User: A tryptophan lies at the heart of this site on surface protein PspC from Neobacillus vireti. How does this minibinder engage it?

Target: MLENAWVQDKNVWYYLDKSGKMLENGWVQYKNAWYYLGKSGKMLENSWVQYKNKWYYLKNDGTMAVNTTVQGYKVGADGAWIK

Starting binder: QHIDVASLTKESLATHMNRIILMARDMAVDGGVSKREVLRIFRRDFAYLRRIVAQVKDPERRRALQQVLADHGEHDLTNIDNLFADLAEEAANQ

Co-folded model of the target and the binder:
């Protein structure tokens, strides 16, 4: 039974939560990095996400950018864009 | 503004799409622009990128970039929905 696990289908990553459901529109922490699964359950990469009045960036490898500058936009330790 | 079709990559296309969504945020938050107008401009700008990607000669490369556009655009429409929902909630809580 797959639960709390990453699943890859046709080179797209998805995450199954502890109940075995595909996570949608939510965050998962894995090996000390944060990832975001979108509306279709697809892991975001190279994309901004608006979440609860803050903006976060998911890098090419799917991890949330922290303490860095992305295309001229600074993000802090919590990953949130610093305007 | 010039997009070189021959050198277009998944990453450089993402840079253009990211500029579009961040402009949408600025229009909504800083400019007070309506959701309807933000969506009109967003769709116009994405339509331009679709025309650029359509010029990619290699069919496999073209299809891959079209999929990147479709996935990113779908997510960015969700970003816009959530942005305006949050703005409405903030206004109601004043």
């Amino acid at each position: 039974m797959l639960e709390n696990a990453w699943v890859q289908d046709k080179n797209v990553w998805y995450y199954l939560d502890k109940s075995g459901k595909m996570l949608e529109n939510g965050w998962v922490q894995y090996k000390n990095a944060w990832y975001y699964l979108g509306k279709s359950g697809k892991m975001l990469e190279n994309s901004w996400v608006q979440y609860k009045n803050k903006w976060y960036y998911l890098k090419n490898d799917g991890t949330m950018a922290v303490n860095t500058t992305v295309q001229g936009y600074k993000v802090g330790a919590d990953g949130a864009w610093i305007k | 503004q010039h997009i070189d079709v021959a050198s277009l990559t998944k990453e450089s296309l993402a840079t253009h799409m990211n500029r579009i969504i961040l402009m949408a945020r600025d229009m909504a938050v800083d400019g007070g622009v309506s959701k309807r107008e933000v969506l009109r401009i967003f769709r116009r700008d994405f339509a331009y990128l679709r025309r650029i990607v359509a010029q990619v000669k290699d069919p496999e490369r073209r299809r891959a970039l079209q999929q990147v556009l479709a996935d990113h655009g779908e997510h960015d429409l969700t970003n816009i929905d959530n942005l305006f929902a949050d703005l409405a909630e903030e206004a109601a809580n004043q």

Advisor: That tryptophan is the target's W48. N18 and L22 on binder helix 1 rest against it, while H75 and N79 on helix 3 hydrogen-bond to its backbone. The structures are modeled, so every effect on binding is a prediction, not a measurement.

User: What do the binder edits K10R, N18M and E74N do?

Advisor: Predicted affinity falls sharply. Originally, K10 forms a salt bridge with target E45, N18 bonds to the backbone of target N46, and E74 grazes target S40. Methionine's side chain cannot donate a hydrogen bond, which may matter, but the mutant has no reliable pose.

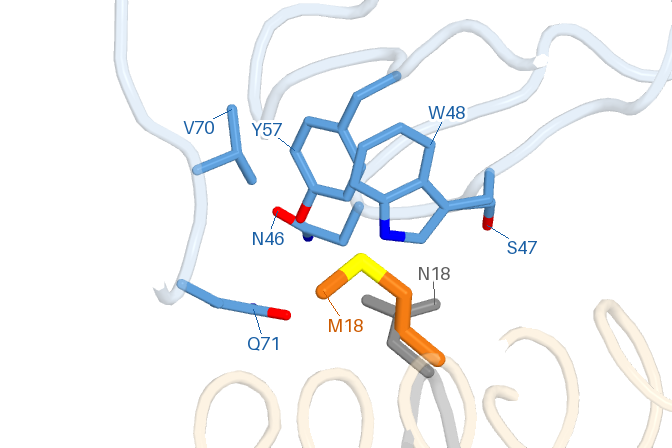
N18M overlaid on the earlier pose (old side chain gray, new orange), with target N46 and W48 in blue. Each close-up shows one of several predicted models, with close polar atoms joined by dashes; the discussion ignores those that don't recur across predictions.

User: And T15Y, L22Y and H72Y?

Advisor: This mutant ranks far lower. Tyrosines replace residues that bond to target Q71 (T15), lie against target W48 and Y73 (L22), and bond to target N46 and S47 (H72). Crowding is plausible, though their placement is uncertain.

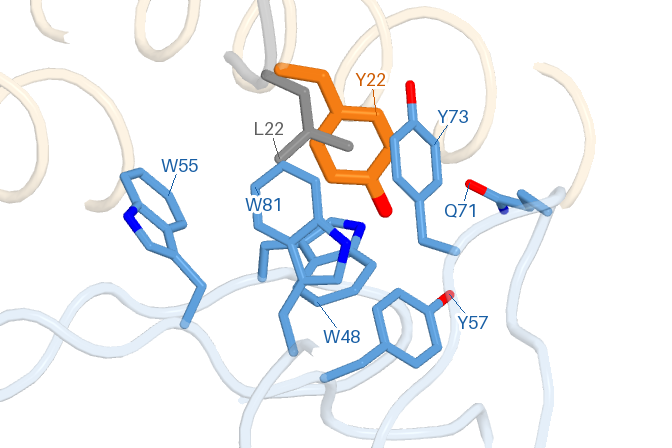
L22Y on the earlier pose, near target W48, W55 and Y73.

User: What about L22A, H75E and N82Q?

Advisor: The set is predicted to be strongly deleterious, with no dependable pose. Alanine probably loses L22's aromatic contacts, and glutamate brings a charge where H75 meets the target's hydrophobic L44 and V49. N82 only brushes target Q50.

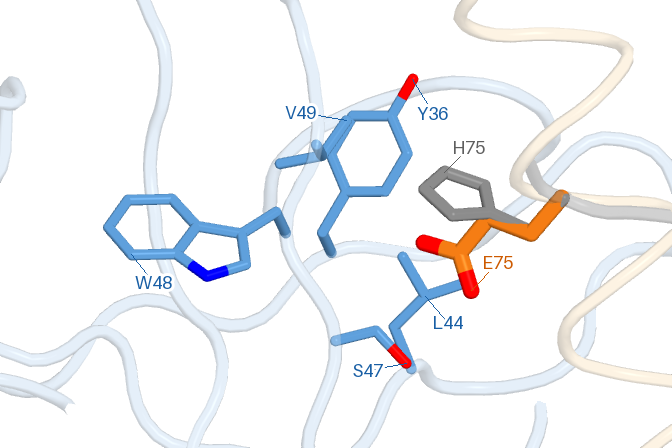
H75E on the earlier pose, near target L44, W48 and V49.

User: Q67M, N82E and E90Y?

Advisor: Predicted affinity is much lower. The original residues only skim target K42, Q50 and N53, respectively, and the mutant cannot be placed confidently, so contacts don't explain the drop.

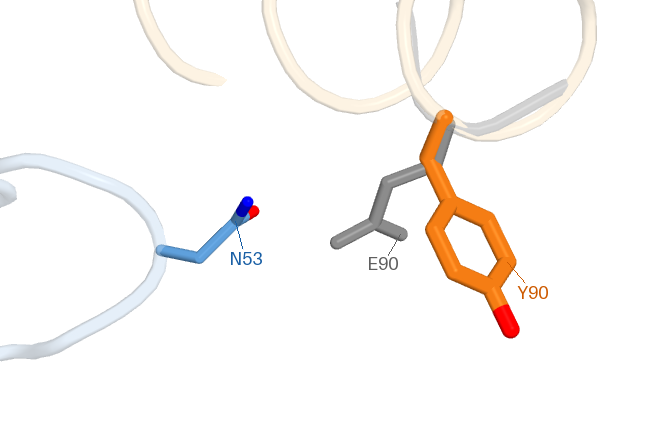
E90Y on the earlier pose, beside target N53.

User: How do H72R, H75N and D86E fare?

Advisor: They rank far lower. R72 keeps the histidine's contacts, and binder N18 gains a bond to target Y57. However, N75 loses target V49 and the W48 backbone bond, retaining only L44. The longer E86 keeps target N53 and reaches K52, but gives up aspartate's bond to Q50. These losses may outweigh the gains.

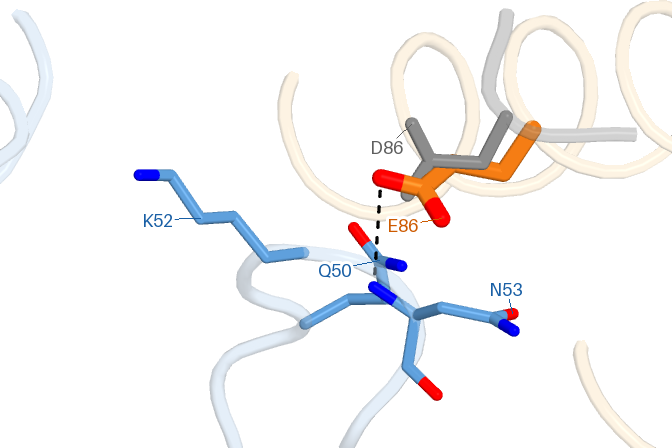
D86E with target Q50, K52 and N53.

User: N18A, L22I and D86E?

Advisor: Predicted affinity falls steeply, and the pose is unresolved. Alanine removes N18's hydrogen-bonding amide, while isoleucine branches nearer the backbone than leucine and may fit target W48 and Y73 less well.

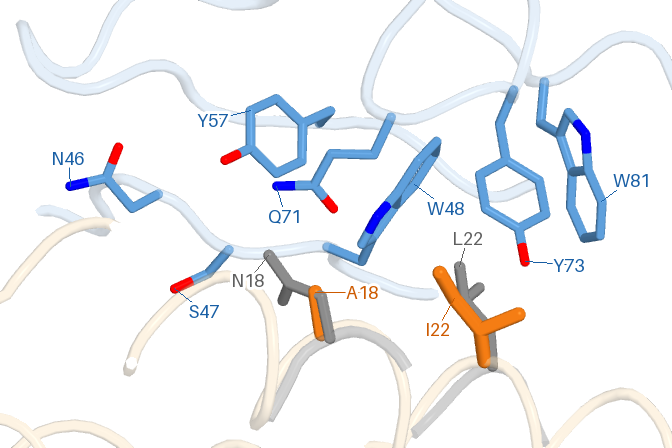
L22I and N18A on the earlier pose, near target N46, W48 and Y73.

User: What happens with K10D, D26R and L83F?

Advisor: The mutant ranks much lower and lacks a trustworthy pose. Aspartate could repel target E45, which K10 attracts. D26 has no lasting contact and L83 only grazes target Q50 and W55, so their roles are unclear.

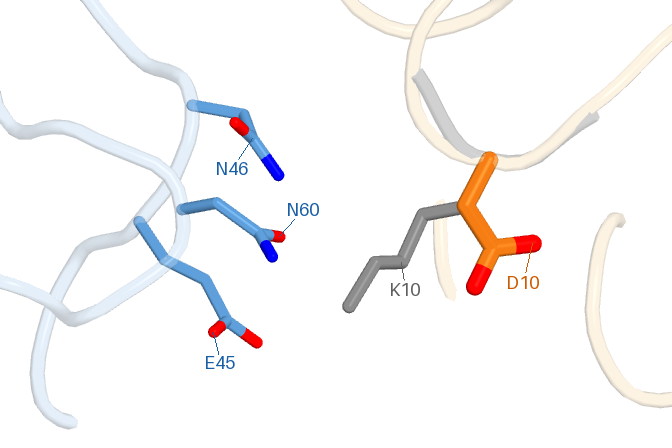
K10D on the earlier pose, near target E45, N46 and N60.

User: K10M, N18W and D71N?

Advisor: These are predicted to be highly deleterious. They remove the charges behind the salt bridges from K10 to target E45 and from D71 to target K42, and put a bulky ring in N18's place. No clear pose emerges to separate these effects.

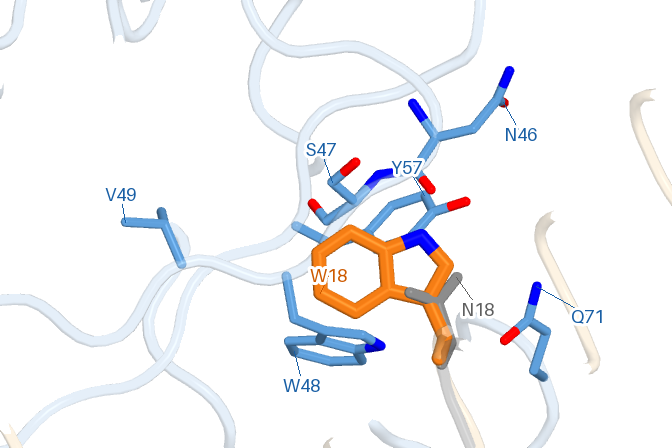
N18W on the earlier pose, near target N46, W48 and Y57.

User: What about L69A, G73F and H75N?

Advisor: Predicted affinity rises, and this mutant becomes the running best. N75 loses histidine's contact with target V49 but keeps L44 and the W48 backbone bond, a bond missing from the earlier H75N mutant. Binder positions 69 and 73 make no steady target contact before or after. They might alter the binder's internal packing, but the contacts don't explain the gain, and no edit can be credited alone.

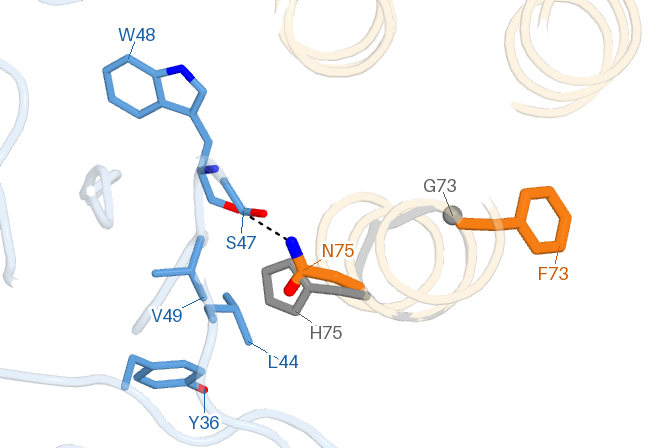
H75N and G73F, with target L44, W48 and V49.

User: With those carried forward, what do N18K, L22F and D86Y do?

Advisor: Predicted affinity is far lower, with the pose uncertain. All three side chains grow, possibly disturbing the fit around target W48 and D86's hydrogen bonds to target Q50 and N53.

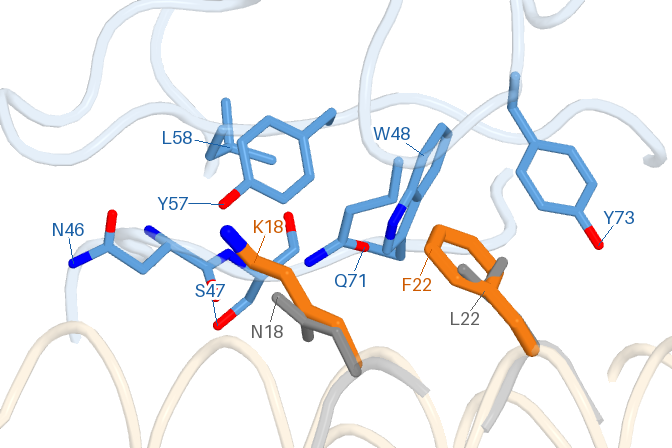
N18K and L22F on the earlier pose, near target N46, W48 and Y73.

User: N18Q, Q67K and D71N?

Advisor: This mutant ranks far below the running best and has no convincing pose. Glutamine's extra carbon may misplace the amide that reaches target N46. Near target K42, the binder also loses an acid and gains a potentially repulsive lysine.

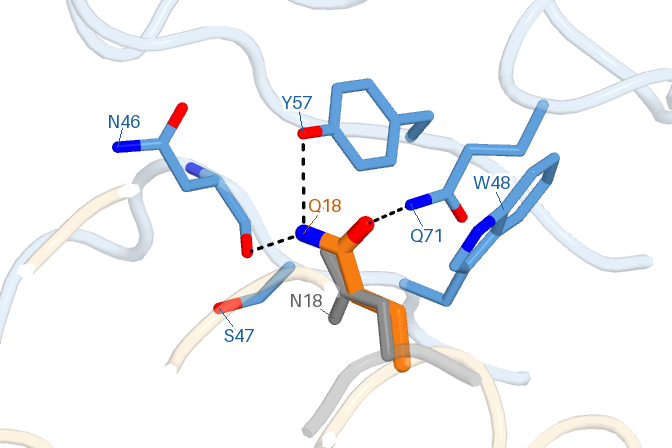
N18Q with target N46, W48 and Y57.

User: And H72Q, E74M and D76S?

Advisor: Predicted affinity falls a long way. Q72 preserves the bonds to target N46 and S47 but loses the ring's packing against S47. M74 cannot make the hydrogen bond that E74 forms with target S40 in the running best, and S76 loses a faint touch on target W48. Small losses may add up.

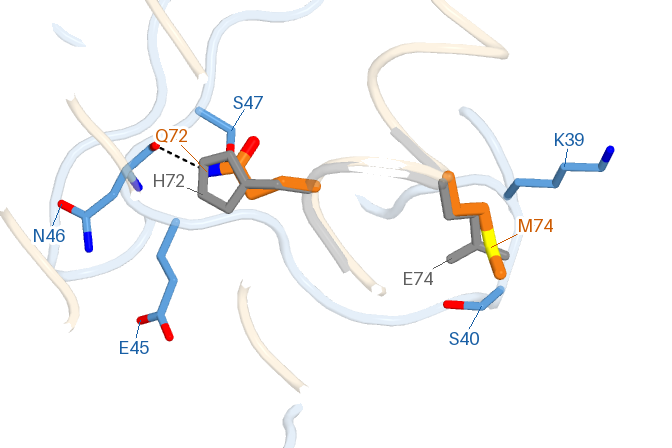
H72Q and E74M with target S40, N46 and S47.

User: Q67F, N79T and D86Y?

Advisor: The combination is predicted to be strongly deleterious, leaving the pose in doubt. N79 bonds to the backbone of target W48 and Q50 while nestling against V49, Q50 and W55. Threonine probably cannot reproduce that bridge, and tyrosine may break D86's bonds.

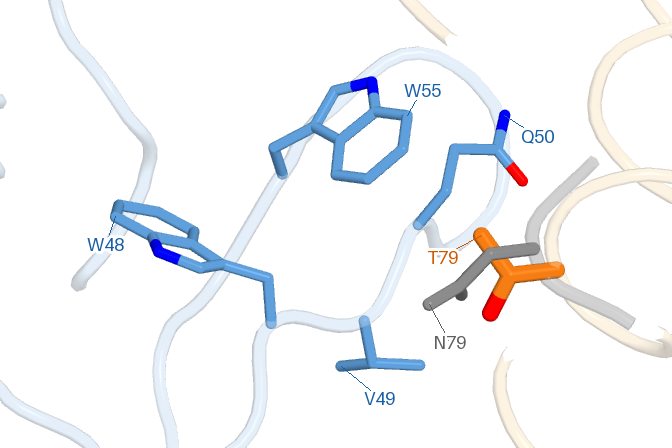
N79T with target W48, V49, Q50 and W55.

User: How do M17P, A24L and D76N fare?

Advisor: They are predicted to be beneficial together, and all three join the running best. Binder positions 17 and 24 still lack steady target contact, and N76, like D76, just grazes target W48. Elsewhere, binder L22 gains contact with target W55, while binder H72 loses its bond to target N46. Proline can bend a helix, so helix 1 may settle differently, but that is an inference.

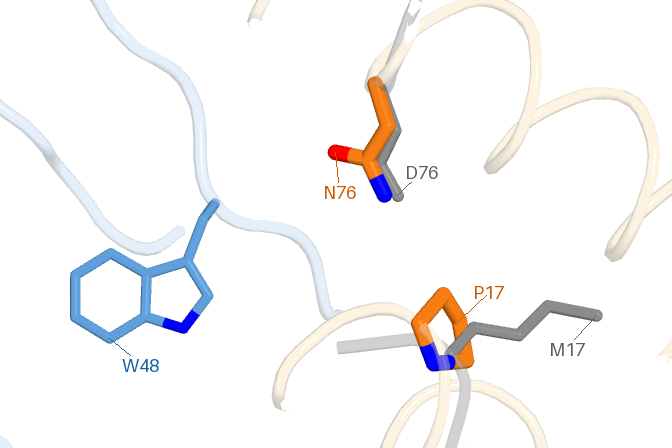
D76N and M17P, with target W48.

User: From there, Q67Y, E74H and N79S?

Advisor: Predicted affinity is much lower, and the binder has no secure placement. Q67 and E74 make only glancing contacts, whereas serine is probably too short to replace N79's bonds to the target backbone.

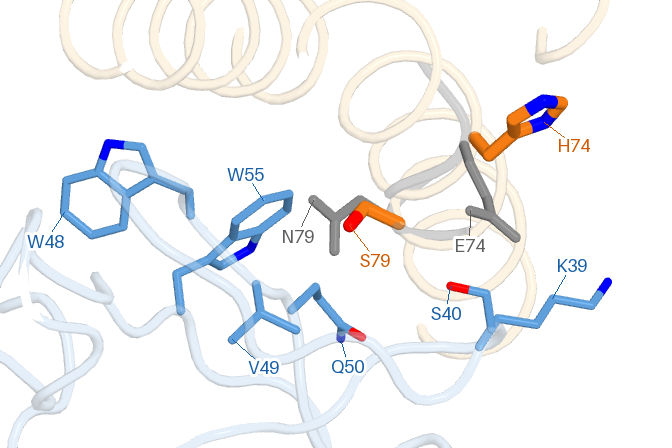
N79S and E74H on the earlier pose, near target S40, W48 and Q50.

User: A14D, E74R and N79A?

Advisor: The mutant ranks far lower, without a reliable pose. Alanine removes N79's amide, aspartate adds charge where A14 sits against target N46, and arginine might repel target K39. Any of these could contribute.

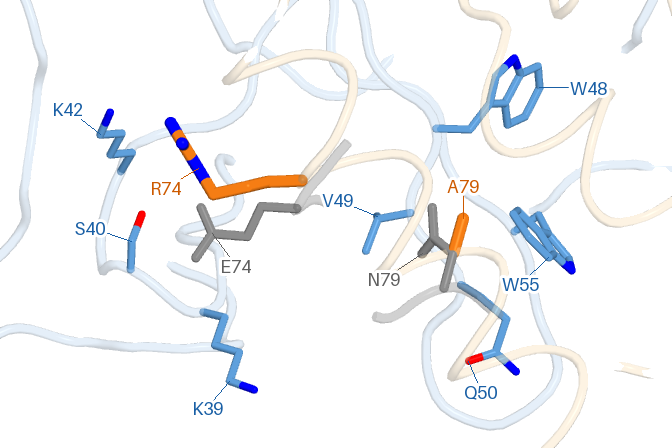
N79A and E74R on the earlier pose, near target K39, W48 and Q50.

User: Which design is best overall?

Advisor: The one carrying M17P, A24L, L69A, G73F, H75N and D76N. It ranks far higher than the start, and its interface is predicted with confidence.

Final binder: QHIDVASLTKESLATHPNRIILMLRDMAVDGGVSKREVLRIFRRDFAYLRRIVAQVKDPERRRALQQVAADHFENNLTNIDNLFADLAEEAANQ

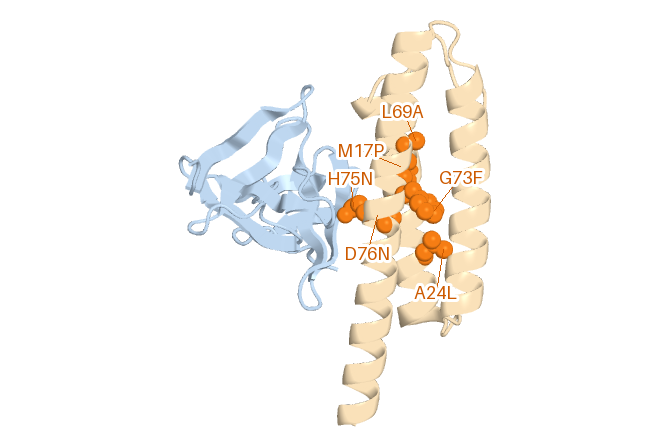
The final complex, with the target pale blue, the binder pale orange and changed side chains as orange spheres.

User: What does this target want from a binder?

Advisor: The predictions favor covering the target's aromatic W48, W55, Y73 and W81 with aliphatic surface, supplied by binder I21, L22 and the long side chain of R25. They also favor compact polar groups that bond to the target's backbone: binder N18 to N46, N75 to W48, N79 to W48 and Q50, and D86 to N53. Around these, binder K10 and D71 complement target E45 and K42, and the ring of binder H72 rests on target S47.

They disfavor mutants that resize binder N18, L22, N79 or D86, replace H72, or remove the salt bridges, even with conservative substitutions. Both gains leave those residues in place and mostly edit positions with little target contact, though peripheral edits can also be costly. Because every mutant combines edits, each single-position preference remains an inference.